# Fitting a minibinder to Geobacter dihydrofolate reductase

The surface covered by this binder is a run of short helices and loops on dihydrofolate reductase from an unclassified Geobacter. It mixes hydrophobic side chains, exposed backbone and several arginines. The 64-residue binder lies across it with two helices and a C-terminal tail.

Target sequence: MTDQDMPIRIIAAMTGEGVIGAGNKLPWHIPAELQLFRQLTLGGTVIMGRRTFQSIGRPLPGRHNIVLSSTVPVLEGAQTARSFGEALDKGRQAQRPIFIIGGVQLFREALPIADGMYISLIHHPYPGDVYFPPFDQERWRLEKEQPFEQFTLRSYVRIR

Starting binder: MPSSKLKKFLEKIYFKLRDRLSELYKKMMKNGGKGEAKKEYEEFDKFIEAFEEFLAKNFGLYLP

Predicted complex (target, then binder):
């Protein structure tokens, strides 16, 4: 088994308009969506930006945490990386599925190379000012939809 | 069997505690990741871990 066999997936929650944030936090609190996020990522590697890490406030338990930071502000329980490429190299060494969990700039960098996406489509149209990056939907096949009370999980795989 | 109302109330409290943790993390980092701000963060984080364990064991809530 090679490091090319470990999948790289984007995982994000957004409204129908693509809202992923309002200021520096999510505009919603949906416990079932957080539980799903945990179920999908537990035991894997999570890669995130510094602001996303600040919003979470600590390393996510039971996962290999990698935070993009050009300085040493990230503390115990998480590795730092100075670039997306370095973060991927560190993630691949762990030999676990890799999840890109935000923010916007990391999603932009991941979209050209990710093997799949897990998108929680939030039913209520929460307003916000941070949006998921545009992407070419023709390059992604919807493989599965799972409805929940407040959101629908869409699982995508990359075409090609 | 815990009540649905109690579960929802505890979920609301949990999110307020996580917002507080994020604030304490930011405060700690403004103080160079040390001192009393660090101790305050670490104590609160330990409290949240215990609360998460309580939620998981008593309500089946496995939050991040």
């Amino acid at each position: 088994m090679t490091d090319q066999d470990m999948p790289i997936r984007i995982i994000a929650a957004m409204t129908g308009e693509g809202v992923i944030g309002a200021g520096n936090k999510l505009p919603w609190h949906i416990p079932a969506e957080l539980q799903l996020f945990r179920q999908l990522t537990l035991g894997g590697t999570v890669i995130m930006g510094r602001r996303t890490f600040q919003s979470i406030g600590r390393p996510l338990p039971g996962r290999h945490n990698i935070v993009l930071s050009s300085t040493v502000p990230v503390l115990e329980g998480a590795q730092t990386a100075r670039s997306f490429g370095e973060a991927l190299d560190k993630g691949r060494q762990a030999q676990r599925p890799i999840f890109i969990i935000g923010g916007v700039q990391l999603f932009r960098e991941a979209l050209p190379i990710a093997d799949g996406m897990y998108i929680s489509l939030i039913h209520h149209p929460y307003p916000g000012d941070v949006y998921f990056p545009p992407f070419d939907q023709e390059r992604w096949r919807l493989e599965k939809e799972q409805p929940f009370e407040q959101f629908t999980l869409r699982s995508y795989v990359r075409i090609r | 069997m815990p009540s649905s109302k109690l579960k929802k109330f505890l979920e609301k409290i949990y999110f307020k505690l996580r917002d507080r943790l994020s604030e304490l993390y930011k405060k700690m980092m403004k103080n160079g990741g040390k001192g009393e701000a660090k101790k305050e963060y670490e104590e609160f984080d330990k409290f949240i871990e215990a609360f998460e364990e309580f939620l998981a064991k008593n309500f089946g809530l496995y939050l991040p």

All structures and binding effects here are predicted by computation, and none is measured in the laboratory. Each step makes one or more swaps in the current lead, the best design so far, and is compared with it.

## 1. F15Q and E49W

Binder Phe15, in helix 1, rests against the target's His29, Pro31 and Leu34, while Glu49, in helix 2, only grazes target Arg58. Swapping both is predicted to impair binding, and the starting design stays.

The variant has no reliable modelled pose. Losing a ring from a largely hydrophobic patch is a plausible cause, but the new tryptophan could also be responsible.

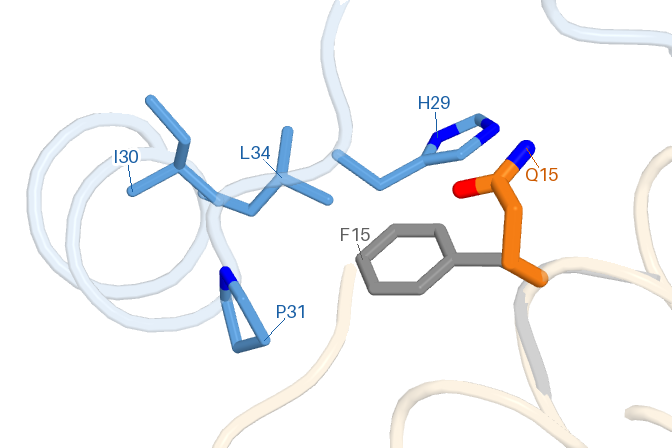
F15Q, laid onto the earlier pose near target His29, Pro31 and Leu34, with the old side chain gray, the new one orange and target residues blue. Dashes in these pictures mark polar contacts in a single prediction; some don't hold up in repeat predictions, and the text doesn't count them.

## 2. Y62A

Tyr62, in the binder's tail, lies against target Arg38. With alanine there, the design comes out ahead in the prediction and becomes the current lead.

Ala62 still touches Arg38, so the ring seems unnecessary for that contact. The contacts do not explain the gain itself.

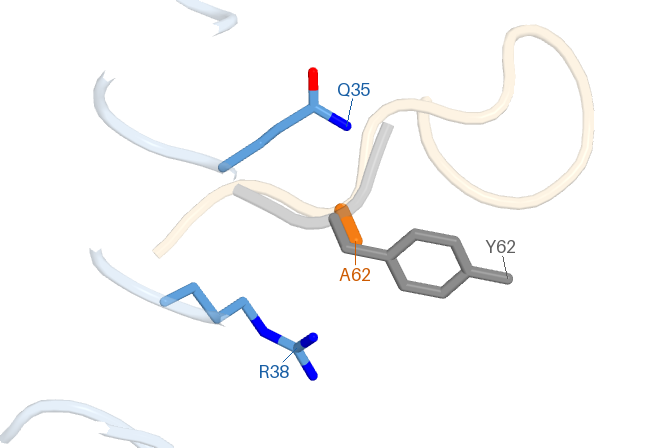
Y62A beside target Gln35 and Arg38.

## 3. P64L

The binder's last residue, Pro64, touches target Leu34 and hydrogen-bonds through its backbone to target Arg63. Leucine is expected to enhance affinity, and the swap is carried forward.

Leu64 keeps that bond, adds a backbone bond to target Arg38, and nestles against the target's Arg58, Leu60 and Pro61. Binder Leu63 takes over the Leu34 contact, Leu21 reaches target Gly57, and binder Arg18 no longer sits close to the like charge of Arg58. A longer hydrophobic side chain on a freer backbone probably seats the tail better.

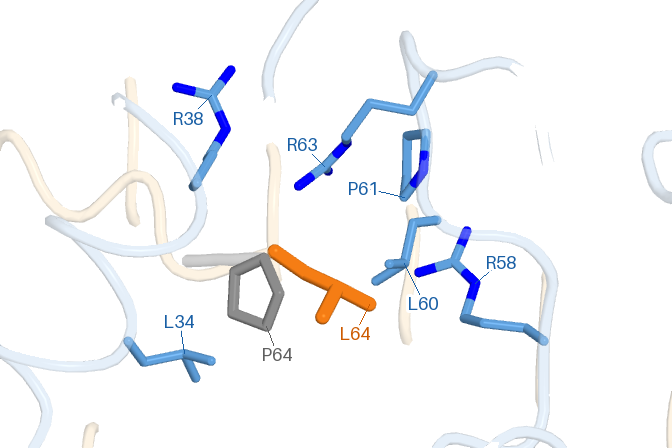
P64L among target Leu34, Arg38, Arg58, Leu60, Pro61 and Arg63.

## 4. Y25R

Binder Tyr25, in helix 1, covers the target's Phe53, Gln54, Gly57 and Leu75. The arginine variant is expected to be a much weaker binder and is dropped.

No dependable pose emerges. Arginine likely fails to replace a flat ring on this mostly nonpolar patch, and it brings positive charge to an arginine-rich surface.

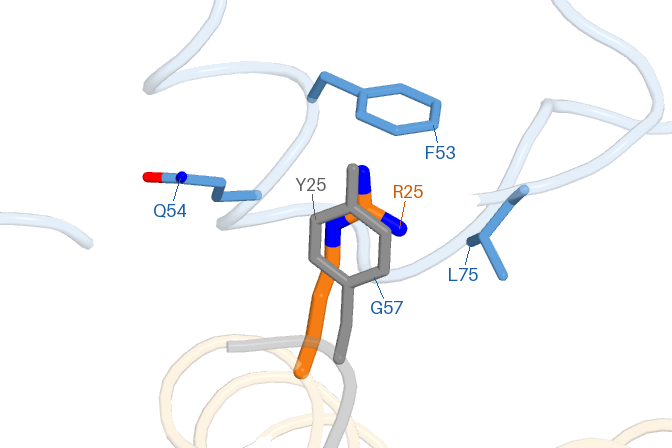
Y25R with target Phe53, Gln54, Gly57 and Leu75.

## 5. Y41I

From helix 2, binder Tyr41 hydrogen-bonds to the backbone of target Gly57 and leans on Leu75. Isoleucine scores far below the current lead in the prediction.

The model cannot place this variant with confidence. Isoleucine is shorter and has no hydroxyl, so it presumably loses both the reach and the hydrogen bond.

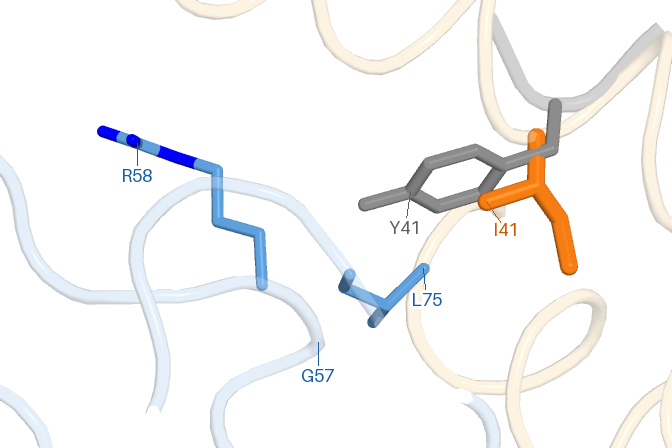
Y41I near target Gly57, Arg58 and Leu75.

## 6. L21S

Binder Leu21, in helix 1, sits against target Gly57 and Arg58. Serine is predicted to impair binding severely, so leucine stays.

Ser21 merely brushes Gly57. Glycine leaves its backbone open to close approach, and a small polar residue probably leaves a gap where leucine covers it.

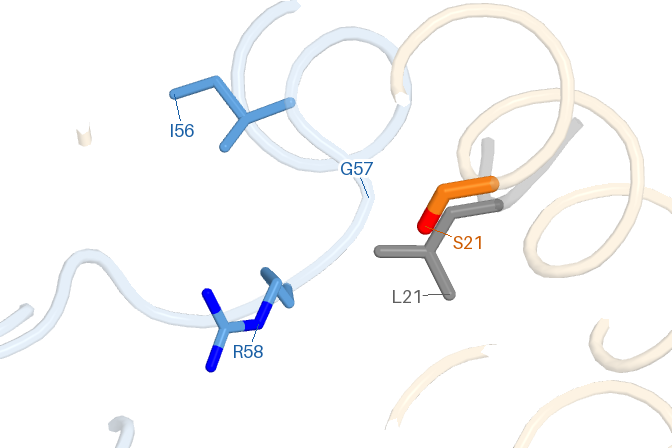
L21S next to target Ile56, Gly57 and Arg58.

## 7. L61I

Leu61, in the binder's tail, makes only glancing contact with target Gln35. Its isomer, isoleucine, comes out behind in the prediction and is not kept.

Ile61 touches Gln35 just as lightly, so the interface offers no explanation. Leucine's shape may matter to how the tail sits against the binder itself.

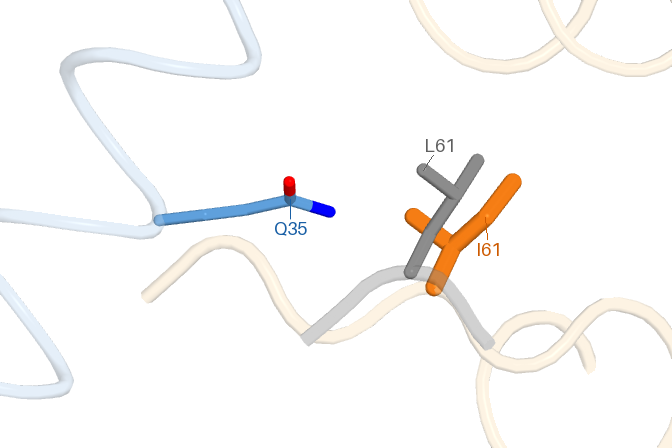
L61I beside target Gln35.

## 8. M29E

Binder Met29, toward the end of helix 1, contacts target Val74. Glutamate is predicted to improve binding, and this design takes over as the current lead.

Glu29 keeps the Val74 contact while forming a salt bridge with target Arg50 and a hydrogen bond to Gln54. Binder Tyr25 now reaches Val74 as Met28 leaves it, and Lys26 meets Gln54. The likely benefit is a carboxylate that pairs with polar groups methionine leaves unused.

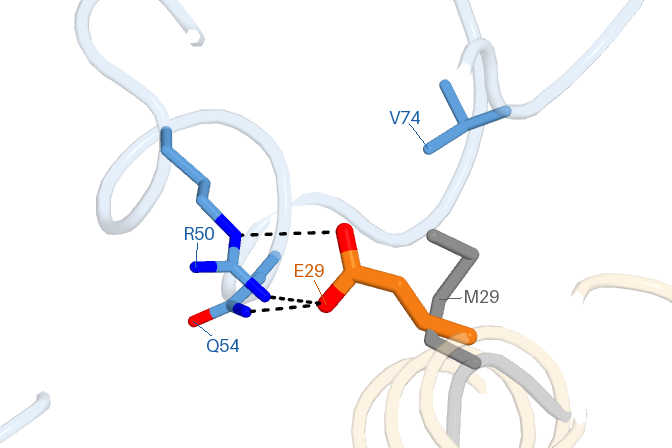
M29E with target Arg50, Gln54 and Val74.

## 9. Y25W

Binder Tyr25 now spans the target's Phe53, Gln54, Gly57, Val74 and Leu75. Tryptophan is expected to reduce affinity, and tyrosine remains.

Trp25 holds most of these contacts but trades Val74 for Val72. Binder Met28 also loses target Leu75, and Glu29 loses Val74. The larger ring appears to suit the patch chemically while disturbing its neighbours' fit.

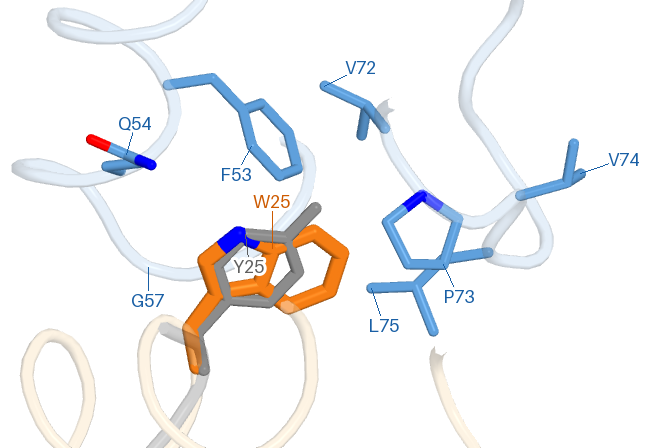
Y25W among target Phe53, Gln54, Gly57, Val72, Val74 and Leu75.

## 10. R18M and E49D

In the current lead, binder Arg18 in helix 1 skims target Ile56, and Glu49 forms a salt bridge with target Arg58. The double swap comes out far behind in the prediction and is set aside.

Its pose is too uncertain to read. Aspartate may be too short for the salt bridge, or Arg18 may help stabilize the binder, and this step cannot separate the two.

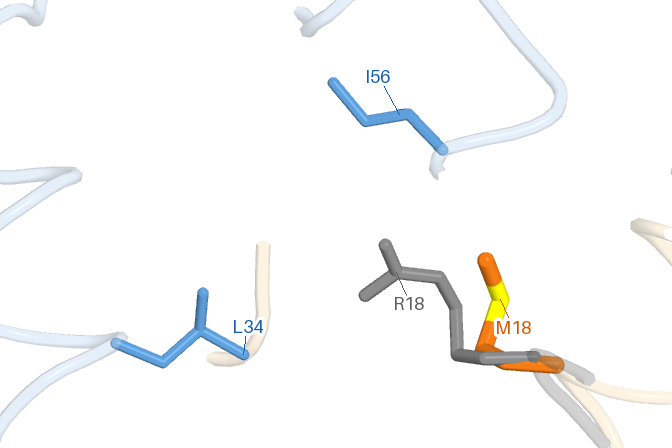
R18M, laid onto the earlier pose near target Leu34 and Ile56.

## 11. E29Y and E52R

Binder Glu29 engages target Arg50, Gln54 and Val74, while Glu52, in helix 2, pairs with target Arg58. Together the swaps are expected to reduce affinity sharply, and both glutamates stay.

No trustworthy pose is found. Each swap removes an arginine's acidic partner, and E52R puts a positive charge in its place, so either could account for the loss.

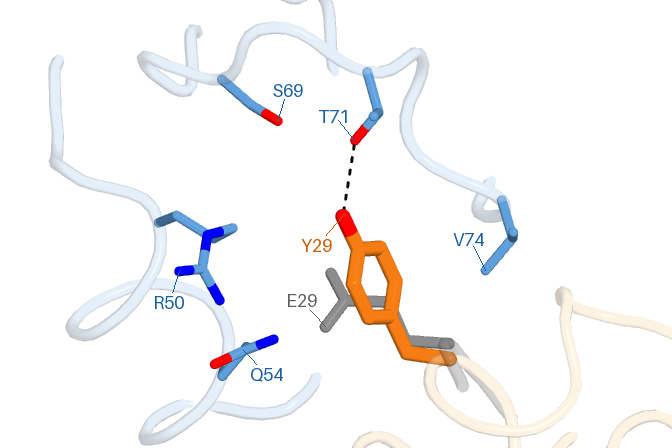
E29Y near target Arg50, Gln54 and Val74.

## 12. E42K and A62R

Binder Glu42, in helix 2, has no lasting contact with the target, and Ala62 touches target Arg38. The pair scores above the current lead in the prediction, and both swaps are carried forward.

Lys42 also makes no steady contact. Arg62 lies against Arg38 despite their like charges, and binder Leu64 loses its backbone bond to that residue. These contacts do not explain the gain, and neither swap can be credited alone.

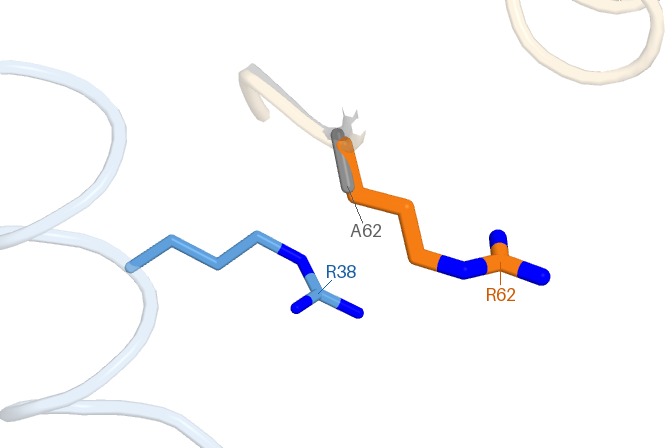
A62R beside target Arg38.

## 13. Y25Q and E52A

Binder Tyr25 covers the patch around target Phe53 and Val74, and Glu52 is salt-bridged to target Arg58. This variant is expected to be a far weaker binder and is discarded.

Gln25 retains Gln54, Gly57 and Leu75 but misses Phe53 and Val74, while Ala52 loses hold of the target. The binder's tail also shifts, gaining backbone bonds to target Gln35 and Arg38 but losing its bond to Arg63 and its contact with Leu60. The missing ring and the missing salt bridge may both contribute.

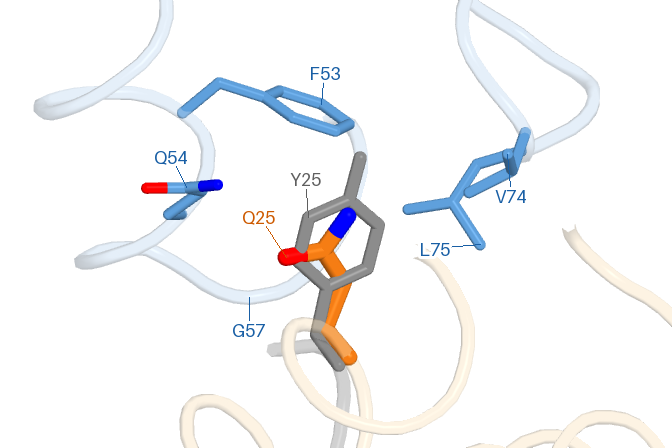
Y25Q with target Phe53, Gln54, Gly57, Val74 and Leu75.

## 14. E29W

Binder Glu29, the partner of target Arg50, Gln54 and Val74, is now swapped on its own. Tryptophan is predicted to impair binding greatly, so glutamate is retained.

Trp29 only brushes Gln54, and the salt bridge and hydrogen bond are gone. Binder Tyr25 loses Val74, and Arg18 again approaches the like charge of target Arg58. This site seems to favor a slim, acidic side chain over a bulky ring.

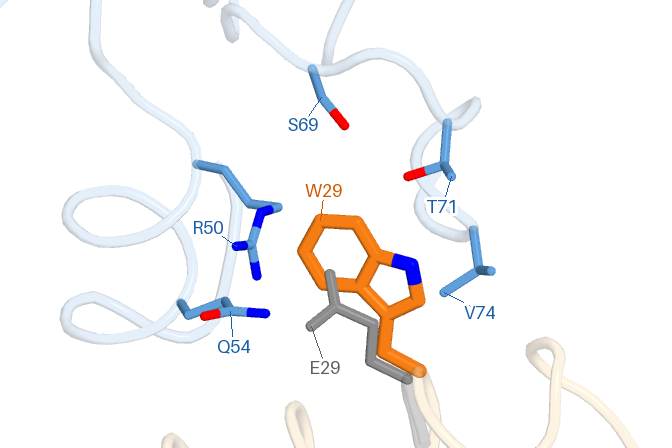
E29W near target Arg50, Gln54 and Val74.

## 15. L61Q

Binder Leu61 still sits at the fringe of target Gln35. Glutamine scores below the current lead in the prediction and is not adopted.

Gln61 actually makes fuller contact with Gln35, so more contact does not guarantee a better result. As with isoleucine, the cost may lie within the binder.

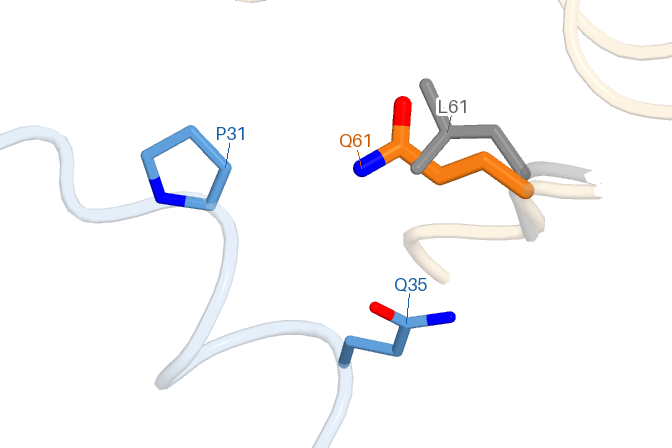
L61Q near target Pro31 and Gln35.

## 16. D19Q

Binder Asp19, in helix 1, lightly touches the target's Lys25 and His29. Glutamine leaves predicted binding essentially unchanged, and the current lead stands.

Gln19 grazes the same residues. The charge at this edge position apparently matters little.

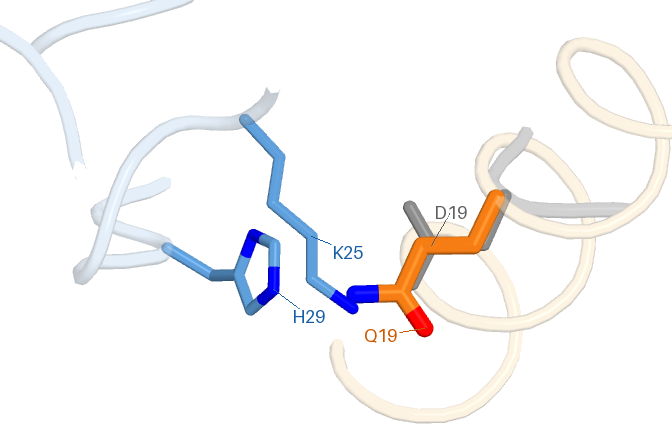
D19Q beside target Lys25 and His29.

## What this target wants from a binder

The best design is the one from step 12, which differs from the start by M29E, E42K, Y62R and P64L. It comes out far ahead of the starting binder in the prediction, with a confidently modelled interface.

Final binder: MPSSKLKKFLEKIYFKLRDRLSELYKKMEKNGGKGEAKKEYKEFDKFIEAFEEFLAKNFGLRLL

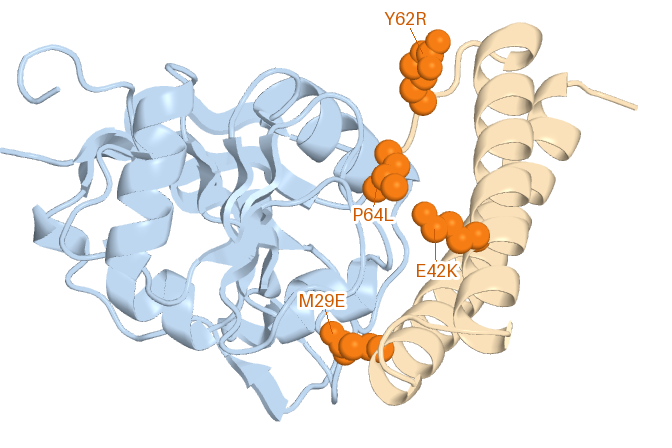
The whole final complex, with the target pale blue, the binder pale orange and side chains that differ from the start as orange spheres.

The predictions favor close coverage of the target surface around Gly57. That means tyrosine at binder position 25 over target Phe53, Val74 and Leu75, leucine at 21, and tyrosine at 41 to bond with the Gly57 backbone. They also favor glutamate at binder position 29, facing target Arg50 and Gln54, and leucine at 64, against target Leu60 and Pro61.

Binder Phe15 on target Pro31 and Leu34, and the acids Asp45 and Glu52 at target Arg58, look worth keeping. The evidence is thinner here, since Phe15 and Glu52 are changed only in pairs and Asp45 is never tested. Binder positions 19 and 62 appear more forgiving.

The predictions argue against bulky rings at binder position 29, charged or oversized side chains at 25, and shorter ones at 21 or 41. They also favor leaving binder Leu61 in place, although it hardly meets the target.